The target is a bacterial DUF5659 domain-containing protein, and the sequence used here may be just one domain of it.

Target sequence: MKKPLAFHDIYCVAFADLKGIPIKLTREGNRVIFLLPDEPNTYRVLGEFNNNPSLPLLDFVTHLKKIRAQMIALRG

Its binding site combines helices and strands with neighbouring loops. The binder is a nanobody, numbered sequentially along its chain rather than by an antibody scheme.

Starting nanobody: QVKLQQSGGGLVQPGGSLRLSCAASESVGILDVMGWYRQAPGNQRELVATIDILGDTEYADSVKGRFTISRDNAKNTVYLQMNNLEPGDTAVYYCNLDRVGRDGEVYDYWGQGTQVTVSS

Backbone model:
């Protein structure tokens, strides 16, 4: 099994979550690190994010709030 | 460091009303949630109400319909309007800010606490 990709940008991670990429969270002190699978679909989605895509705004906000809730739950 | 300055509270008869205020020393961002928790002697601190910058709220079941959380973004201040108070609402009320940074950071800030006492 490949080592997962590690990210800390909640906006990028929320976009990946919207696109169906499985996200695992891990805590390192006061910071959450997001683990994404090292697979071609992940790289495609990350590239899409970096090109300033058009997307349903409220769907993105929903996923952003979901990731935030998971981060808060993990602290304690 | 964000500082949370609380005001309000006091002694009130059952059925009465109080309004609590909490001012943050910094601007509240899109990933921040502010709210109120309370703690009675011998109990764990429990959620009362939260509000985010978009105005989405959450309430404990025990206060729904009686308490209203609101915010003034220009003043970085949240308010808790407490109506129809009951003796079971007696507690120290704490303002809270849960801050999430874009880079995955999580911070937790608390106000000094204010006593609310509901007694005849």
């Amino acid at each position: 099994m490949k080592k997962p990709l590690a990210f800390h940008d909640i906006y990028c991670v929320a976009f990946a979550d919207l696109k169906g990429i499985p996200i695992k969270l891990t805590r390192e002190g006061n910071r959450v690190i997001f683990l994404l699978p090292d697979e071609p679909n992940t790289y495609r989605v990350l590239g899409e994010f970096n090109n300033n895509p058009s997307l349903p705004l409220l769907d993105f906000v929903t996923h952003l709030k979901k990731i935030r809730a998971q981060m808060i739950a993990l602290r304690g | 460091q964000v500082k949370l300055q609380q005001s309000g509270g006091g002694l009130v008869q059952p059925g009465g009303s109080l309004r609590l205020s909490c001012a943050a020393s910094e601007s509240v961002g899109i990933l921040d949630v502010m709210g109120w928790y309370r703690q009675a002697p011998g109990n764990q601190r429990e959620l009362v109400a939260t509000i985010d910058i978009l105005g989405d709220t959450e309430y404990a079941d025990s206060v729904k319909g009686r308490f209203t959380i609101s915010r003034d973004n220009a003043k970085n201040t949240v308010y808790l309007q407490m109506n129809n108070l009951e003796p079971g609402d007696t507690a120290v009320y704490y303002c809270n800010l849960d801050r999430v940074g874009r880079d995955g950071e999580v911070y937790d800030y608390w106000g000094q606490g204010t006593q609310v006492t509901v007694s005849s």

The nanobody's CDR1 and CDR2 loops meet a helical face bearing the target's Leu64, Lys65 and Arg68. CDR3 reaches the target's Met71, Ile72 and Arg75, along with the stretches from His8 to Tyr11 and Asn30 to Val32. All structures and outcomes here are computed predictions, untested by experiment. Each candidate is made from, and compared with, the best design so far, called the working design.

The first candidate combines Leu31→Phe and Asp56→Tyr. Leu31 rests against the target's Ile10 and Leu64, and Asp56 forms a salt bridge with its Lys65. With both swaps in place, the target is predicted to be engaged less well than by the working design. Phe31 trades Ile10 for Tyr11, while Tyr56 only grazes Lys65. The lost charge pair may matter, but neither swap is tested alone.

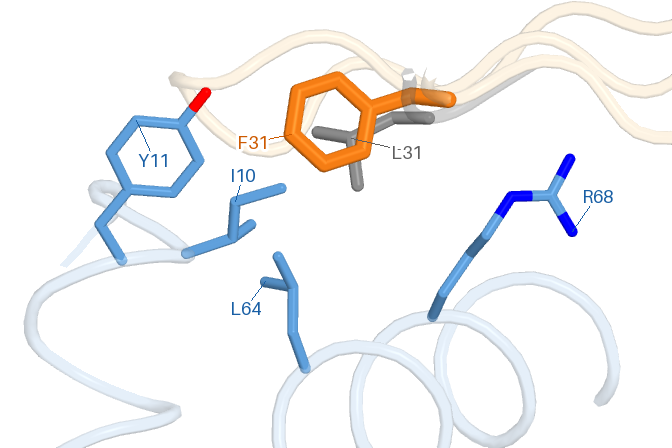
Leu31→Phe beside the target's Ile10, Tyr11, Leu64 and Arg68, with the old side chain gray, the new one orange and target residues blue. Dashes in these pictures mark polar contacts in a single prediction; the text follows the consensus of the predictions, so the two can differ.

Asp103→Glu lengthens a CDR3 side chain that pairs with the target's Arg31. Computed against the working design, the outcome is flat for binding. Glu103 merely brushes the target's His8, Asp9 and Arg31, so the original salt bridge seems dispensable.

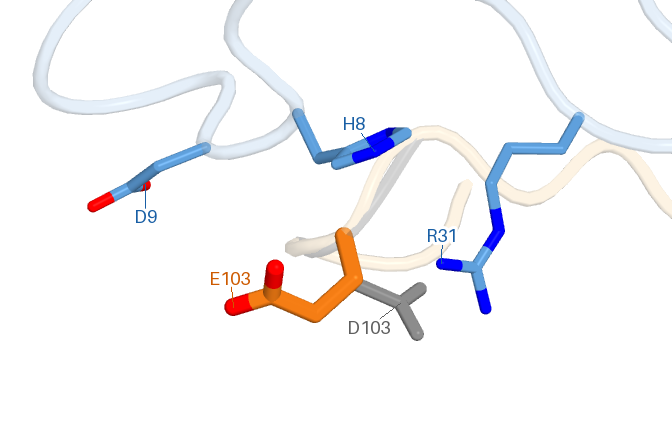
Asp103→Glu with the target's His8, Asp9 and Arg31.

Tyr107→Gln replaces a residue that hydrogen-bonds to the target's Asn30. For this swap, the predicted binding verdict is neutral. Gln107 makes no lasting contact with the target, suggesting that the tyrosine's bond contributes little.

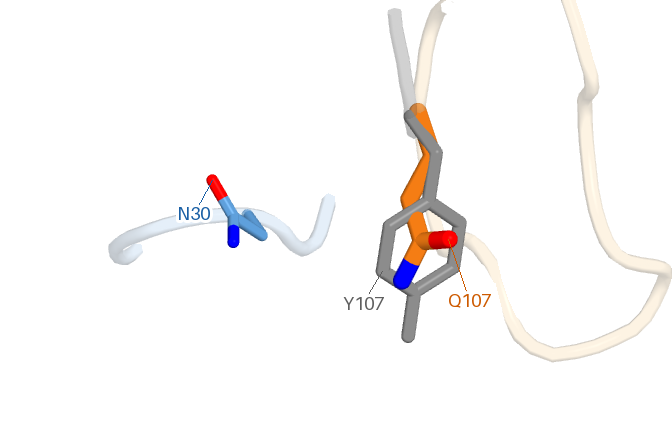
Tyr107→Gln with the target's Asn30.

Next come Glu105→Arg and Val106→Thr together. Glu105 pairs with the target's Arg31, while Val106 touches its Met71 and bonds backbone to backbone with its Asn30. With these swaps, the target is predicted to be engaged about as well as before. Arg105 puts a like charge beside Arg31, but Thr106 adds hydrogen bonds to the target's Arg27 and Asn30 backbone. Gains and losses may cancel, and the pair is not kept.

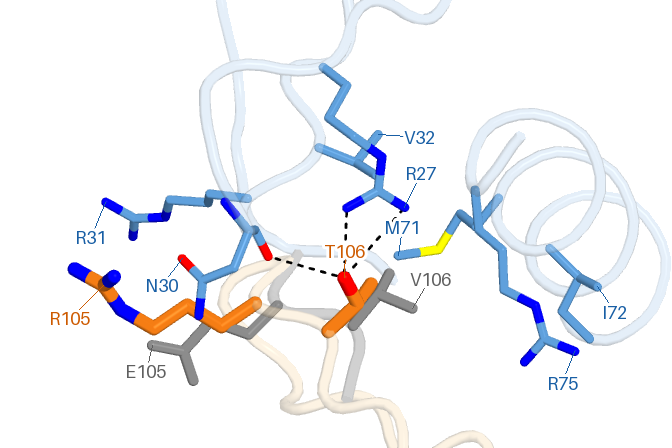
Glu105→Arg and Val106→Thr near the target's Arg27, Asn30, Arg31 and Met71.

Asp52→Asn removes the charge from a CDR2 residue salt-bridged to the target's Lys65. Compared with the working design, the computed outcome is negative for binding. Asn52 has no persistent target contact. Although similar in size to aspartate, it probably cannot hold the lysine without a charge.

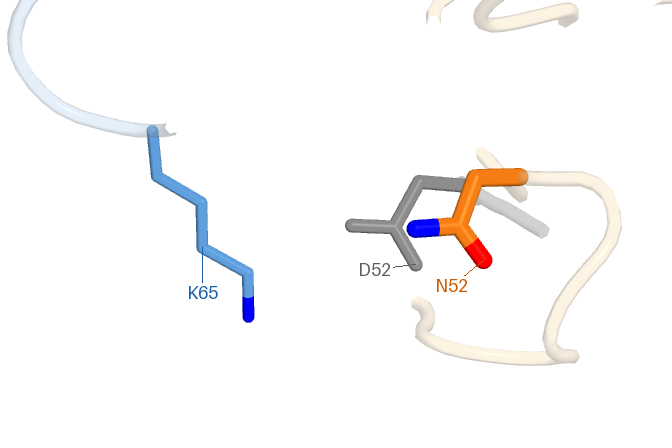
Asp52→Asn with the target's Lys65.

Leu54→Tyr enlarges a CDR2 residue that only skims the target's Val61 and Lys65. Here the modelled binding verdict is neutral. The ring lies more fully against both residues, but this added contact apparently brings no net gain.

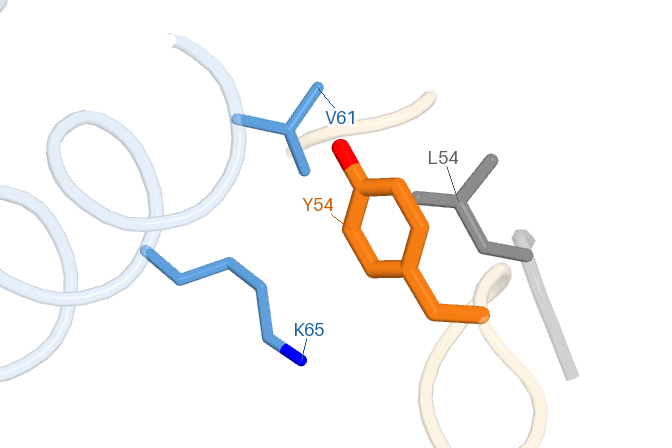
Leu54→Tyr with the target's Val61 and Lys65.

Asp98→Tyr alters a CDR3 residue that makes a salt bridge with the target's Arg75 and a backbone hydrogen bond with its Arg68. With tyrosine in place, the target is predicted to be engaged better, and this becomes the working design. Tyr98 lies against the target's Ile72 and Arg75 and hydrogen-bonds to its Met71 backbone. Elsewhere in the nanobody, framework residue Tyr37 gains a bond to Arg75, and Asp52 switches from the target's Lys65 to Arg68. Covering the nonpolar Ile72 plausibly suits this position better than carrying a charge.

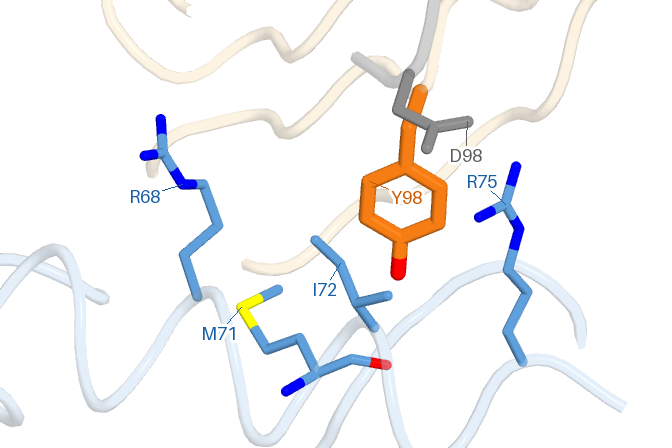
Asp98→Tyr with the target's Arg68, Met71, Ile72 and Arg75.

Asp52→Gln replaces the aspartate now paired with the target's Arg68. Computed against the new working design, the result is level for binding, and aspartate stays. Gln52 hydrogen-bonds to Arg68, and the nanobody's Leu54 gains contacts as its Asp56 loses the target's Lys65. Glutamine may reach a partner that the shorter asparagine could not, though the two are tested in different backgrounds.

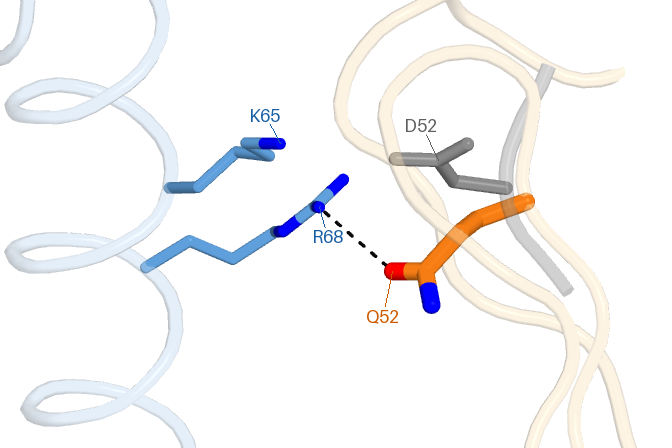
Asp52→Gln with the target's Lys65 and Arg68.

Asp52→Trp puts a large aromatic ring in place of the same partner of Arg68. For this candidate, the predicted binding verdict is strongly unfavorable. Trp52 spreads over the target's Val61, Lys65 and Arg68, but the salt bridge is gone, and the nanobody's Leu31 and Val100 lose their contacts with Arg68. The bulk probably disturbs how the surrounding loops sit on the helix.

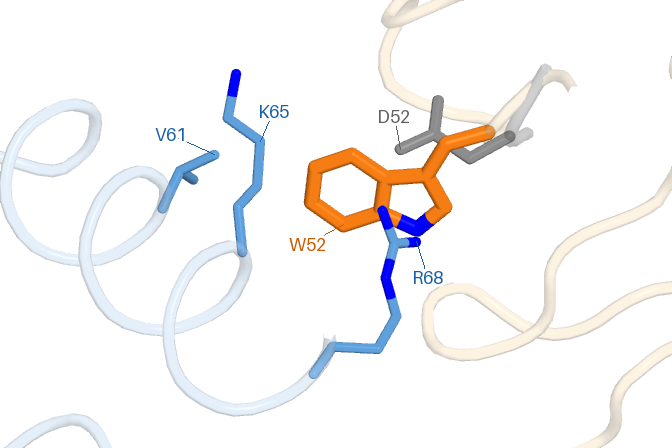
Asp52→Trp with the target's Val61, Lys65 and Arg68.

Arg102→Leu is paired with Val106→Ile. Arg102 forms a salt bridge with the target's Asp9, leans on its Tyr11 and shares a backbone bond with its Ile10. Val106 now touches the target's Arg27, Asn30 and Val32. With both swaps, the target is predicted to be engaged less well. Ile106 stays against Asn30 and Val32, whereas Leu102 holds no stable contact, making the missing arginine the likelier cause.

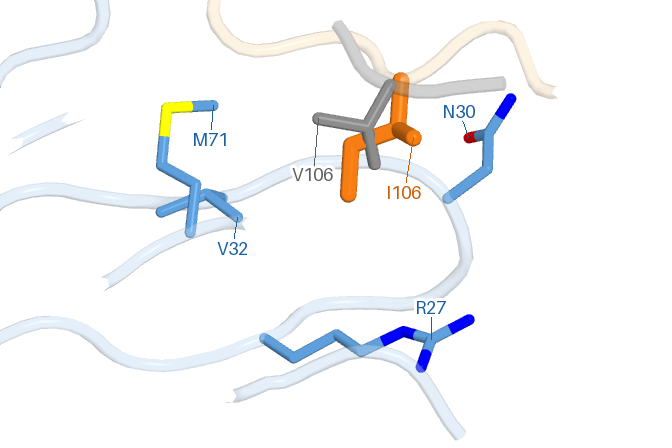
Val106→Ile with the target's Arg27, Asn30, Val32 and Met71.

Leu31→Asn changes a CDR1 residue whose steady contact in this design is a backbone hydrogen bond to the target's Arg68. Set against the working design, the computed outcome is flat for binding. Asn31 retains that bond and adds one to the target's Tyr11, while CDR3 loses some packing. Leucine stays, though its nonpolar side chain seems not to be essential.

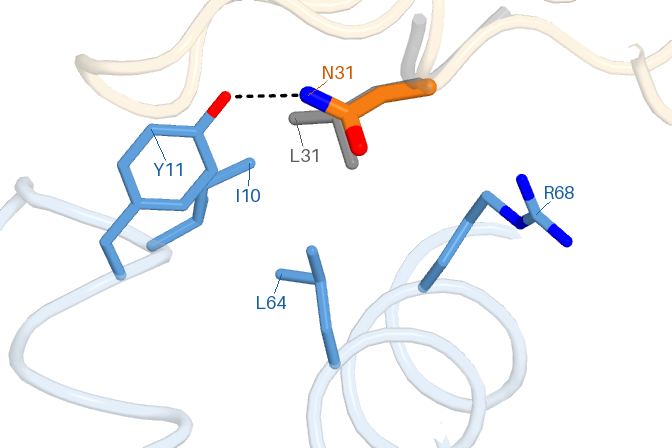
Leu31→Asn with the target's Ile10, Tyr11, Leu64 and Arg68.

Asn96→His comes with Val100→Leu. Asn96 hydrogen-bonds to the target's Arg75, and Val100 sits against its Arg68 and Met71. Taking the two together, the predicted binding verdict is unfavorable. Leu100 keeps the same partners, but His96 makes no steady contact, and the nanobody's Tyr37 and Tyr98 lose their hydrogen bonds to the target. Disruption around Arg75 could explain the result, though either swap may be responsible.

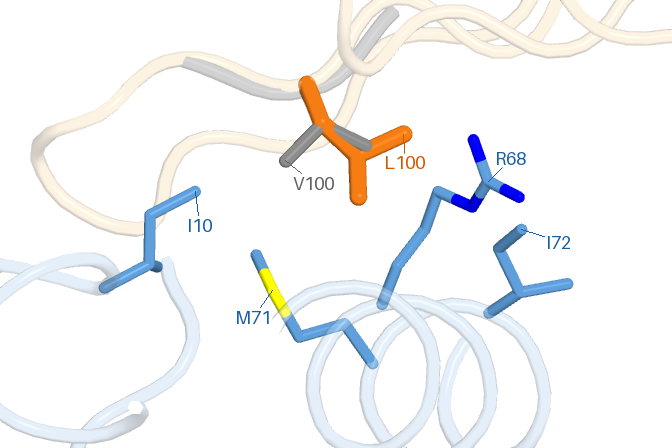
Val100→Leu with the target's Ile10, Arg68, Met71 and Ile72.

Another candidate joins Tyr98→Val with Val106→Ile. Tyr98 contacts the target's Met71, Ile72 and Arg75, while Val106 faces its Arg27, Asn30 and Val32. With these swaps in place, the target is predicted to be engaged better, and both enter the working design. Val98 touches Ile72, as the nanobody's Val33 now does too. Ile106 reaches Met71 and Ile72 while keeping the backbone bond to Asn30. A snugger nonpolar cluster is a reasonable explanation, but neither swap can be credited alone.

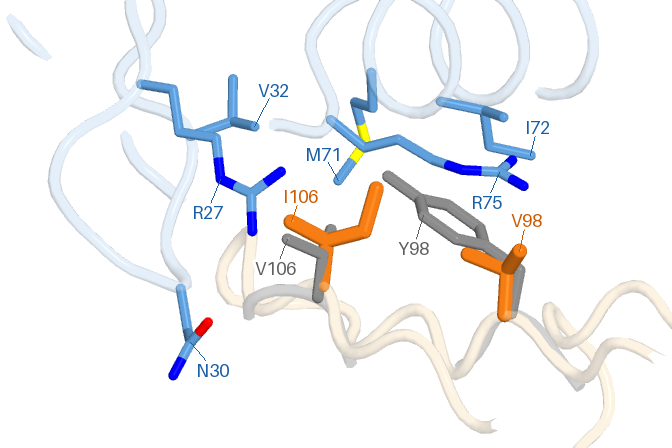
Tyr98→Val and Val106→Ile near the target's Asn30, Met71, Ile72 and Arg75.

Gly104→Leu is combined with Asp108→Gln. Gly104 makes backbone hydrogen bonds with the target's His8 and Val32, and Asp108 pairs with its Arg75. Compared with the working design, the computed outcome is sharply negative for binding. The nanobody cannot be placed on the target with confidence, so no new contacts can be read. Crowding at position 104 and the lost charge at 108 are both possible causes.

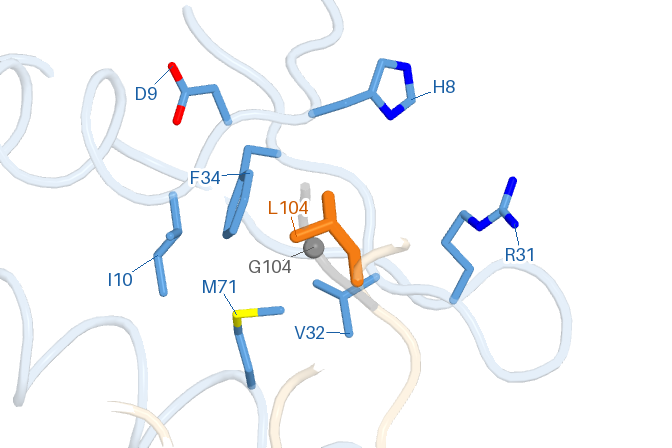
Gly104→Leu near the target's His8, Arg31, Val32 and Phe34.

Gly104→Asp alone changes the same glycine between the target's His8 and Val32. For this swap, the predicted binding verdict is strongly unfavorable. Again no reliable binding arrangement emerges. Since a charged and a nonpolar replacement fare alike, the position probably has no room for a side chain, or needs a backbone shape that only glycine adopts easily.

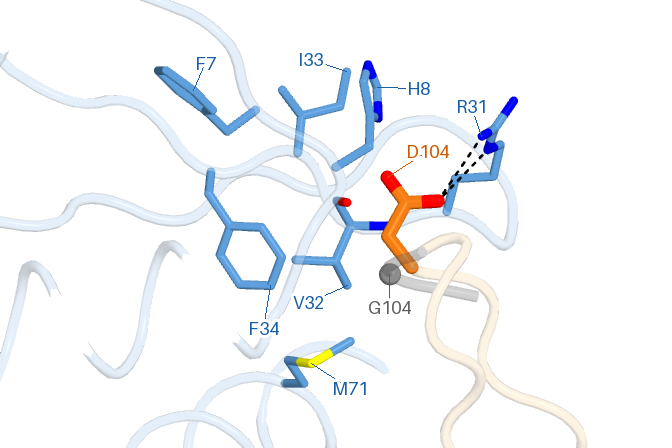
Gly104→Asp near the target's His8, Arg31, Val32 and Phe34.

Arg102→Leu, now on its own, replaces the arginine that contacts the target's Asp9, Ile10 and Tyr11. With leucine in place, the target is predicted to be engaged far less well. Leu102 keeps the backbone bond to Ile10 and touches Tyr11, but loses Asp9. Both candidates carrying this swap lack that salt bridge, which points to the charge pair as an anchor.

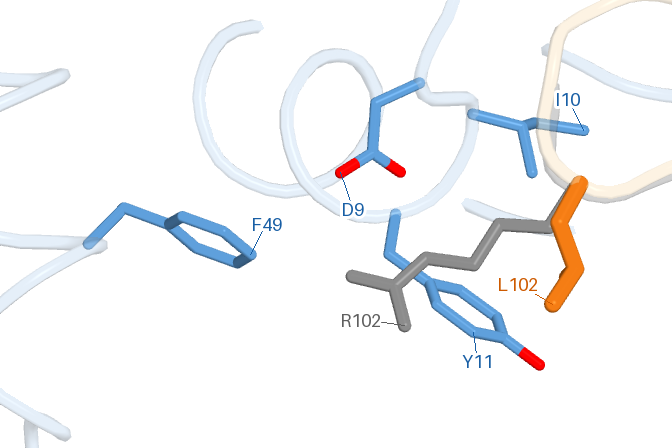
Arg102→Leu with the target's Asp9, Ile10, Tyr11 and Phe49.

The best design overall carries Asp98→Val, reached by way of tyrosine, and Val106→Ile. It is predicted to bind far better than the starting nanobody, with moderate confidence in the modelled interface.

Final nanobody: QVKLQQSGGGLVQPGGSLRLSCAASESVGILDVMGWYRQAPGNQRELVATIDILGDTEYADSVKGRFTISRDNAKNTVYLQMNNLEPGDTAVYYCNLVRVGRDGEIYDYWGQGTQVTVSS

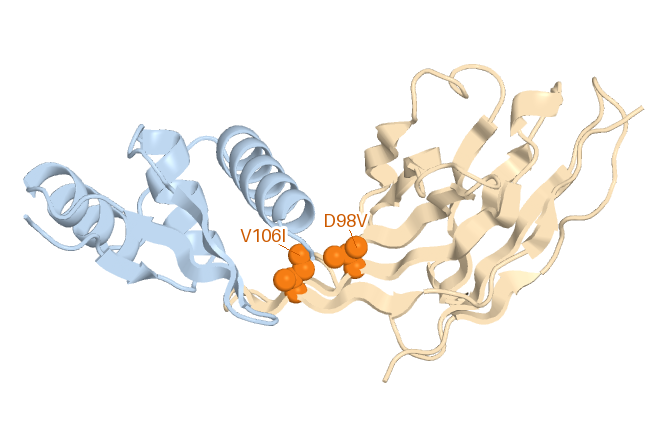
The final complex, with the target pale blue, the nanobody pale orange and the side chains that differ from the start as orange spheres.

Against this target, the predictions favor an interface carried mainly by CDR3. Glycine at nanobody position 104 lets the backbone bond to the target's His8 and Val32, and arginine at 102 answers its Asp9. Branched nonpolar residues, Val98 and Ile106 together with Val33 and Val100, suit the target's patch around Met71 and Ile72. Its basic helix is best met by aspartate or glutamine at nanobody position 52. The polar contacts from Asp56 to the target's Lys65, and from Tyr37, Asn96 and Asp108 to its Arg75, seem prudent to keep, though their separate worth is untested. Nanobody positions 31, 54, 103 and 107 each tolerate a swap without gain. The predictions argue against a side chain at 104, loss of the positive charge at 102, and either asparagine or bulky tryptophan at 52.